User: How does this starting minibinder sit on its target, the chaperone GrpE from Nocardia?

Target: MTDNSVADQLDSIRTELAGLSDLFKRRLLDDRGYRQLVESLQLRAATAEAGLGAEYLLPVVLQLARLIDRAEHNSADPFVTSLIEELHAILETCGVQSFGQPGEPVDPDTHEIRSINGEPGGPLHVDVLVRRGYTYSGKVVRPVLVDAVYHDAE

Starting binder: SKYKNPKFRDEMDEAIAYLRRKIGDAEEKIRYFSRRAGGNRSARHSAAWYRDKYAGFRRRLRRAQRLLAA

The two are predicted to dock like this:
């Protein structure tokens, strides 16, 4: 029944906008009522667009992330590095941010561990960034993978 | 109160689903590293870290479930 739920949401929004236009033409709304209706419709449209983006973009984003991982693993060429920077700039326009830096604390919500080195006795910090993490609209869609090290053994 | 708000309950259900996924992922990692821990210090330490991660997410899950039930 809801096979094309995004398309159905867009059609519903179009119908409501036509109704709002009709009400405005018949002068049934004051300025406050009109603004409240427009704001409500704008919120619903933004919510539908966010769902569309998450549903259709995420598989592509994760495939691009895998390609970036392979490029970084196999090349230190400055040209390849500049292409990766451009790819990340494009991803940012789609609401996708990369994260993960050597030296930062390891966080169980955002990090995954490949290996841990050193003597236990302190908090874990990132030693080697194995692959980048990614967020989409602030939500982690791929955790960062790291080799970790205990911070400052006594 | 916000605990009976339908949006709050939906957000709590999503958080619980997230926590259950993280717990399942941690269980898989515990098994993976535990099998390799004999003679490998890194695997022993990784298994211990995922056990702590598992325990932490389990505590968060129990707290979330209590809040939803209230």
């Amino acid at each position: 029944m809801t096979d094309n739920s995004v398309a159905d949401q867009l059609d519903s929004i179009r119908t409501e906008l036509a109704g709002l236009s009709d009400l405005f033409k018949r002068r049934l709304l004051d300025d406050r009522g009109y603004r409240q209706l427009v704001e409500s419709l704008q919120l619903r449209a933004a919510t539908a667009e966010a769902g569309l983006g998450a549903e259709y973009l995420l598989p592509v984003v994760l495939q691009l992330a895998r390609l970036i991982d392979r490029a970084e693993h196999n090349s230190a060429d400055p040209f390849v590095t500049s292409l990766i920077e451009e790819l990340h700039a494009i991803l940012e326009t789609c609401g996708v941010q990369s994260f993960g830096q050597p030296g930062e604390p390891v966080d169980p919500d955002t990090h995954e561990i490949r290996s841990i080195n050193g003597e236990p006795g302190g908090p874990l910090h990132v030693d080697v960034l194995v692959r980048r993490g990614y967020t989409y609209s602030g939500k982690v869609v791929r955790p960062v993978l790291v080799d970790a090290v205990y911070h400052d053994a006594e | 109160s916000k605990y009976k708000n339908p949006k709050f309950r939906d957000e709590m259900d999503e958080a619980i689903a997230y926590l259950r996924r993280k717990i399942g992922d941690a269980e898989e990692k515990i098994r993976y590293f535990s099998r390799r821990a004999g003679g490998n210090r890194s695997a022993r330490h990784s298994a211990a870290w995922y056990r702590d991660k598992y325990a932490g997410f389990r505590r968060r899950l129990r707290r979330a479930q209590r809040l939803l039930a209230a």

Advisor: Mainly through its second helix, which lies against target strands and loops. Binder Trp49 rests on target Val106, Pro108, Ile113, Ile116 and Leu124, while binder lysines and an arginine pair with target Glu112 and Asp109. All structures and outcomes here are computed predictions, with nothing measured in a lab.

User: What does aspartate 10 to leucine do?

Advisor: It scores above the start and becomes the incumbent. Neither side chain at this first-helix position holds a target contact. Binder His45 newly meets target Tyr150, but the link to the mutation is unclear.

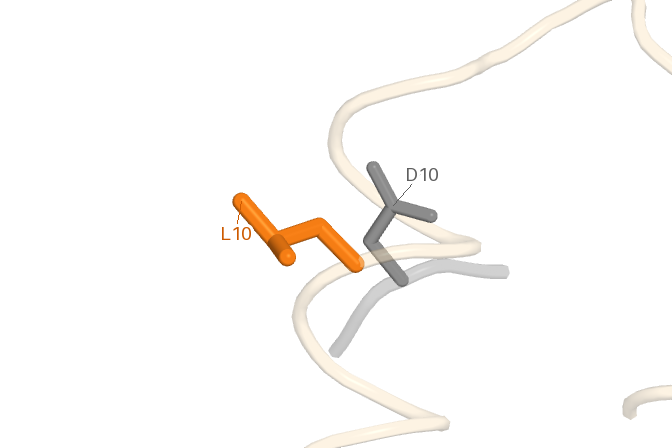
Aspartate 10 to leucine, old side chain gray and new orange, with no target residues (otherwise blue) near enough to draw. Throughout, dashed lines are the polar contacts of just the one model drawn; the text counts only contacts that most of the models share.

User: What about tryptophan 49 to phenylalanine, lysine 53 to tyrosine and arginine 60 to tyrosine?

Advisor: That variant ranks far lower and cannot be placed reliably. It shrinks the ring covering the target's hydrophobic patch and removes the charges that pair with target Glu112 and Asp109. Any of these could contribute.

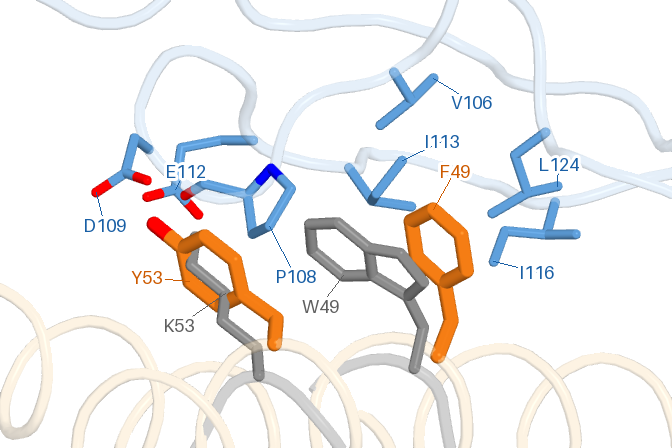
Tryptophan 49 to phenylalanine and lysine 53 to tyrosine, overlaid on the incumbent's pose near target Pro108, Glu112 and Ile113.

User: And serine 46 to valine?

Advisor: The modelled interaction gets stronger, and the mutation is kept. On the second helix, serine only grazes target Ile113, Ser115 and Ile116, whereas valine settles against them. A nonpolar side chain probably suits those isoleucines better than a hydroxyl, although binder Trp49 and Tyr50 give up some packing there.

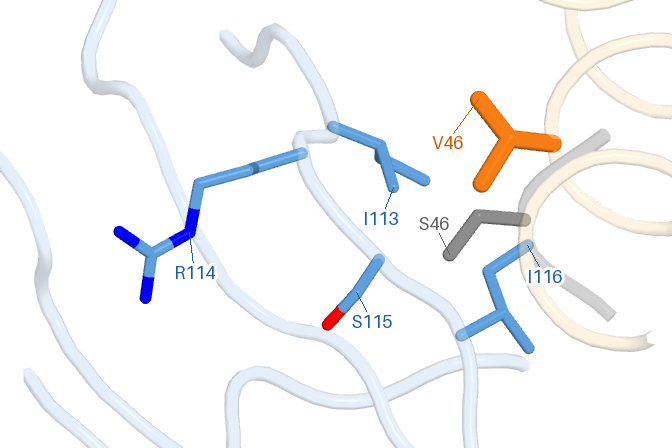
Serine 46 to valine beside target Ile113, Ser115 and Ile116.

User: Proline 6 to asparagine?

Advisor: It ranks about level, so the incumbent stays. Both residues touch target Ser40 from the first helix, and asparagine adds a hydrogen bond to the backbone of target Gln36 without evident benefit.

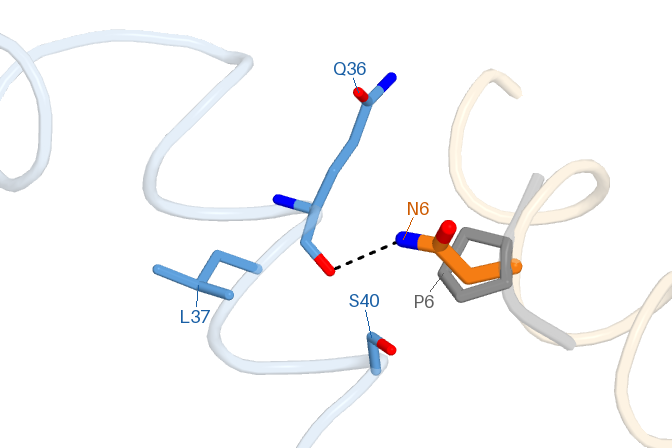
Proline 6 to asparagine near target Gln36, Leu37 and Ser40.

User: How about glutamate 14 to glutamine, arginine 41 to threonine and lysine 53 to alanine?

Advisor: This is a better predicted binder, and all three mutations carry forward. Position 14 loses a faint contact with target Lys139, and position 41 a hydrogen bond to the backbone of target Gly118. Ala53 still rests on target Pro108, but lacks lysine's bonds to the target backbone and its salt bridge to Glu112.

Binder Lys22 now bonds to the backbone of target Pro108, perhaps taking over from a redundant lysine. No single mutation can be credited.

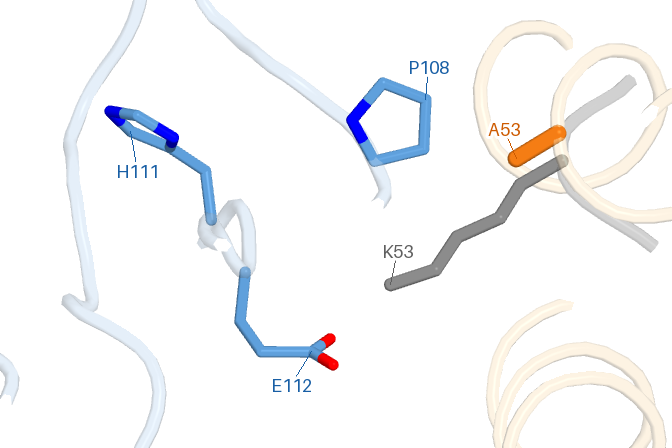
Lysine 53 to alanine beside target Pro108, His111 and Glu112.

User: Histidine 45 to arginine?

Advisor: It scores about the same and is not kept. Arginine preserves this second-helix position's packing against target Ile116 and Pro120, and also reaches Tyr150 and the Gly118 backbone. Restraining a flexible side chain may offset the added contacts.

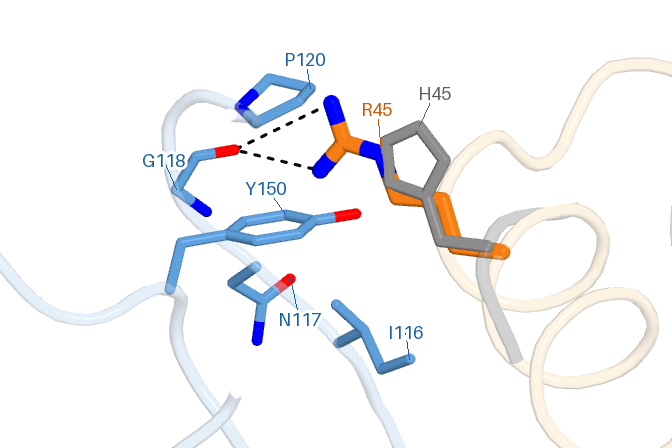
Histidine 45 to arginine near target Ile116, Gly118, Pro120 and Tyr150.

User: What happens with phenylalanine 33 to serine, histidine 45 to phenylalanine and tryptophan 49 to leucine?

Advisor: The variant scores far below the incumbent, with no dependable placement. Binder Phe33 only brushes the target, while His45 and Trp49 cover its hydrophobic surface. Losing tryptophan's broad ring is a plausible cause, though it is not isolated.

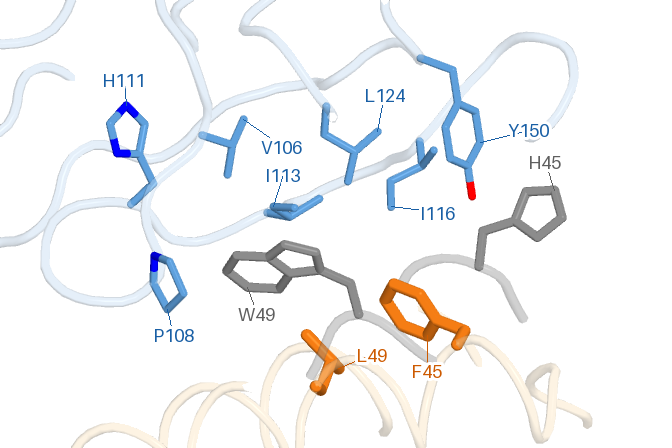
Tryptophan 49 to leucine and histidine 45 to phenylalanine, overlaid on the incumbent's pose near target Val106, Ile113 and Ile116.

User: Tyrosine 18 to phenylalanine?

Advisor: The ranking hardly moves, and tyrosine stays. Its hydrogen bond from the first helix to target Asp109 gives way to packing on that residue, suggesting the hydroxyl is dispensable.

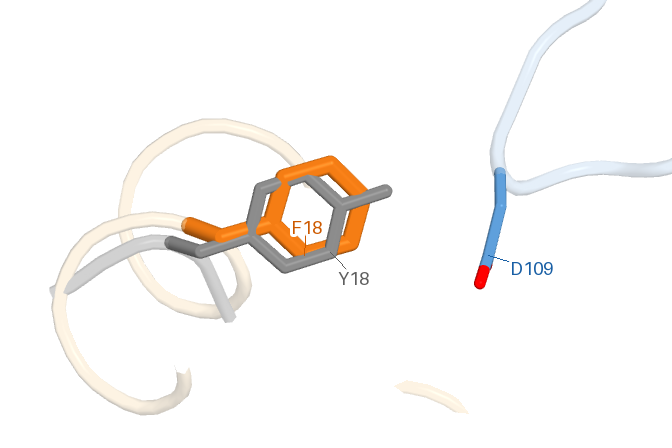
Tyrosine 18 to phenylalanine beside target Asp109.

User: And tyrosine 18 to histidine, lysine 22 to tyrosine and phenylalanine 57 to methionine?

Advisor: This is a much poorer predicted binder, and its pose is uncertain. In the incumbent, Tyr18 bonds to target Asp109, Lys22 to target Pro108 and Glu112, and Phe57 lies over target Pro108 and Asp109. Changing them together probably undermines the hold on that loop.

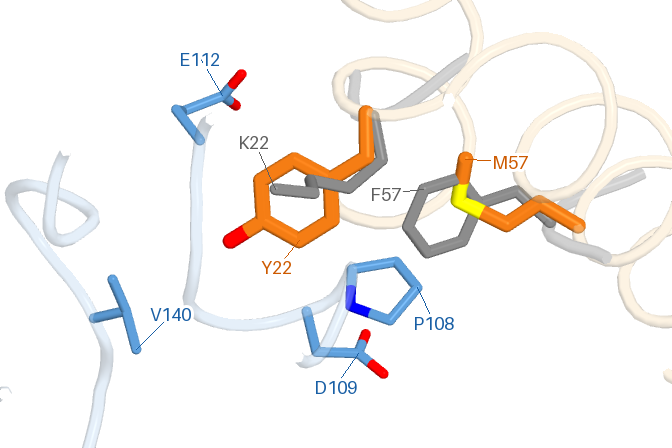
Lysine 22 to tyrosine and phenylalanine 57 to methionine, overlaid on the incumbent's pose near target Pro108, Asp109 and Glu112.

User: Phenylalanine 33 to histidine?

Advisor: It roughly ties with the incumbent and is set aside. Either ring only skims target Ile113 and Arg114 from the first helix, so its polarity seems to matter little.

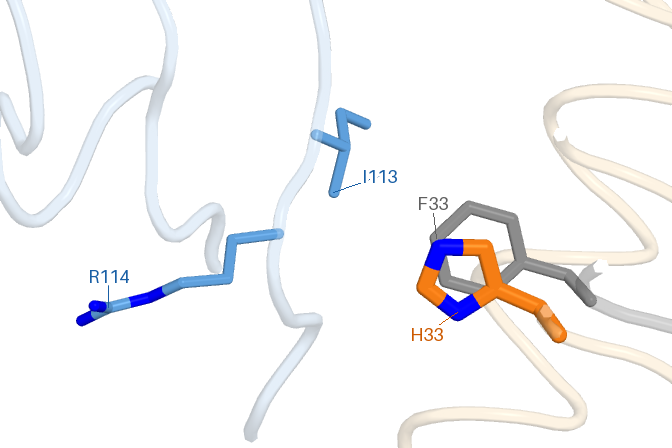
Phenylalanine 33 to histidine near target Ile113 and Arg114.

User: Proline 6 to alanine?

Advisor: The modelled interaction is essentially unchanged, so proline remains. In this incumbent it has no lasting target contact, and alanine gains none.

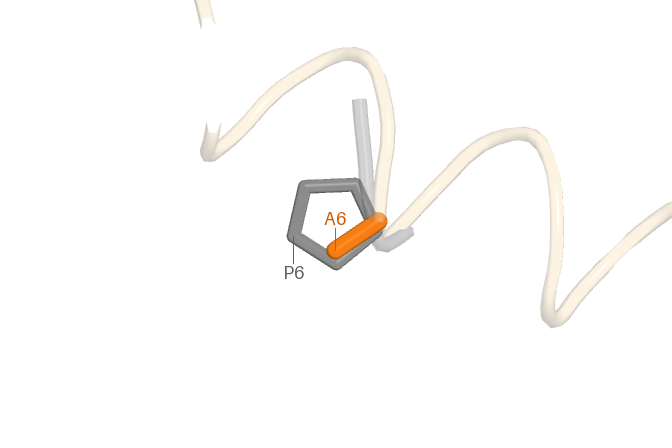
Proline 6 to alanine, with the old binder overlaid on the new pose and no target residue nearby.

User: Arginine 21 to threonine?

Advisor: It scores alongside the incumbent, which stays. Neither residue engages the target steadily, so this first-helix charge appears unnecessary for the interface.

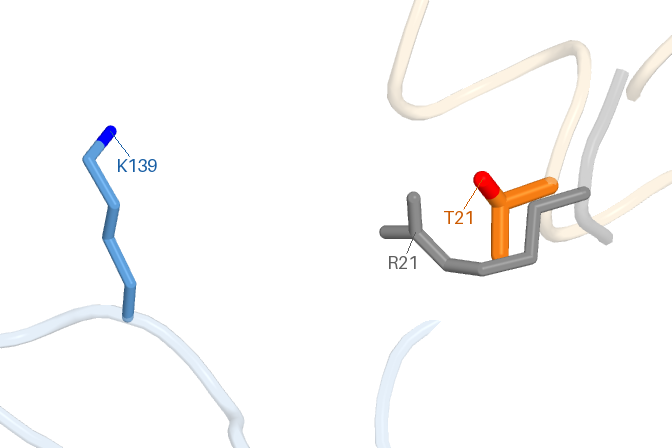
Arginine 21 to threonine near target Lys139.

User: Leucine 10 to tyrosine?

Advisor: It ranks about the same, and leucine is retained. The aromatic ring, like the leucine it replaces, finds no consistent partner on the target.

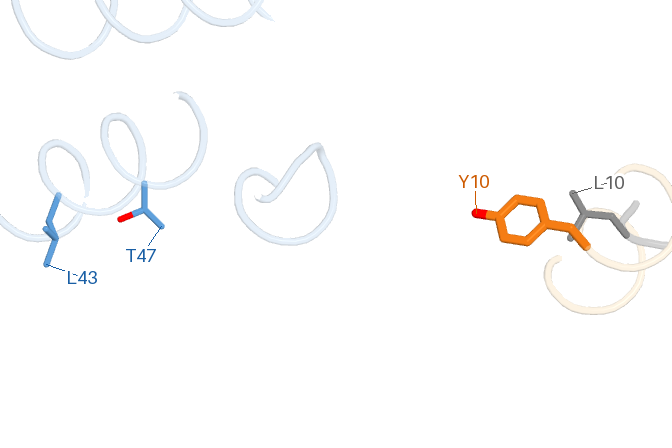
Leucine 10 to tyrosine near target Leu43 and Thr47.

User: What about proline 6 to glutamine, serine 42 to valine and histidine 45 to tryptophan?

Advisor: The modelled interaction gets far weaker, leaving no trustworthy pose. Valine cannot make binder Ser42's side-chain hydrogen bond to the backbone of target Ile116, and tryptophan may crowd target Ile116 and Pro120. These second-helix mutations seem likelier causes than position 6, which tolerates other replacements.

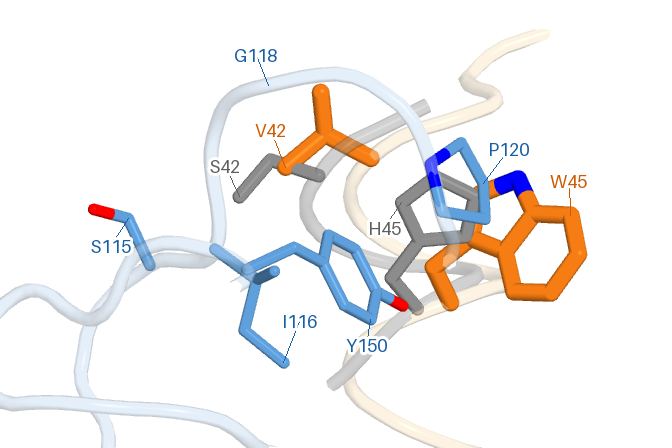
Histidine 45 to tryptophan and serine 42 to valine, overlaid on the incumbent's pose near target Ile116 and Pro120.

User: Arginine 21 to methionine, phenylalanine 33 to alanine and phenylalanine 57 to tyrosine?

Advisor: Together they rank lower. Binder Met21 and Ala33 make no steady contact, while Tyr57 stays on target Pro108 and bonds to its backbone but leaves Asp109. Target Glu112 trades binder Lys22 and Tyr50 for Lys29, and binder Val46 comes off target Ile113. The rearrangement may be costly, but cannot be traced to one mutation.

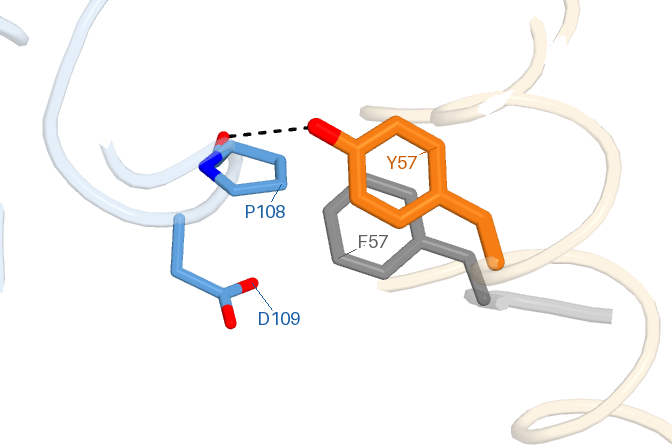
Phenylalanine 57 to tyrosine beside target Pro108 and Asp109.

User: Valine 46 to alanine?

Advisor: The two score about equally, and valine stays. Alanine reaches only target Ile116, while binder Tyr50 regains packing on target Ile113. Valine's advantage over serine may therefore reflect nonpolar character more than size. Target Glu112 again trades binder Lys22 and Tyr50 for Lys29, so that exchange need not be harmful.

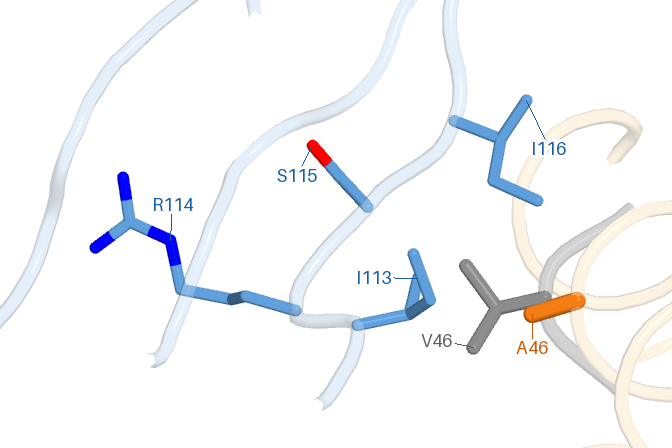
Valine 46 to alanine beside target Ile113, Ser115 and Ile116.

User: Tyrosine 50 to lysine?

Advisor: It scores below the incumbent, and the binder sits differently. From the second helix, tyrosine lies against target Glu112 and hydrogen bonds to it and to the Ile113 backbone. Lysine holds no steady contact, suggesting that a complementary charge cannot replace the ring and its hydroxyl.

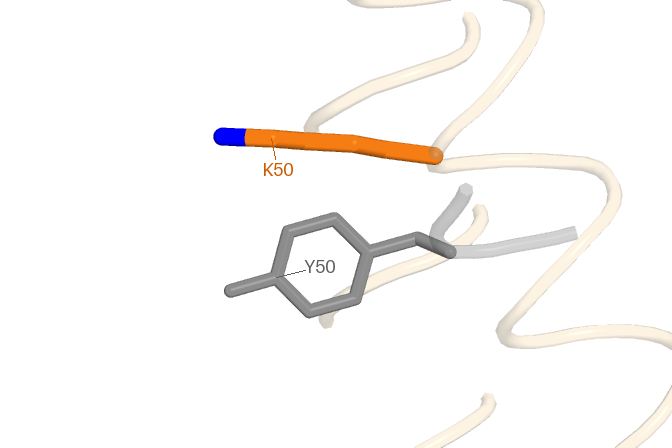
Tyrosine 50 to lysine, with the old binder overlaid on the new pose and no target residue close enough to draw.

User: Which design ranks highest overall?

Advisor: The incumbent carrying Leu10, Gln14, Thr41, Val46 and Ala53. It scores far above the start, with a confidently predicted interface.

Final binder: SKYKNPKFRLEMDQAIAYLRRKIGDAEEKIRYFSRRAGGNTSARHVAAWYRDAYAGFRRRLRRAQRLLAA

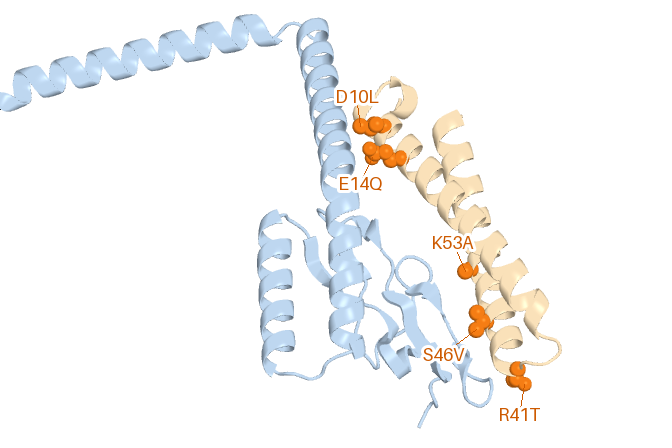
The final complex, target pale blue and binder pale orange, with side chains that differ from the start as orange spheres.

User: What does this target want from a binder?

Advisor: The predictions favor a helix covering the hydrophobic surface around target Pro108, Ile113 and Ile116. On the binder, that means a broad ring like Trp49, a small nonpolar residue at 46, histidine or arginine at 45, and Phe57, with alanine sufficient at 53. Binder Ser42 and Tyr50 offer hydroxyls to the target backbone. Binder Lys22 and Arg60 meet target Glu112 and Asp109, and binder position 18 accepts tyrosine or phenylalanine.

They disfavor serine at 46, lysine at 50, and combinations that shrink Trp49, enlarge positions 42 and 45, or replace Phe57 and other target-facing residues, though the individual costs within those combinations remain unresolved.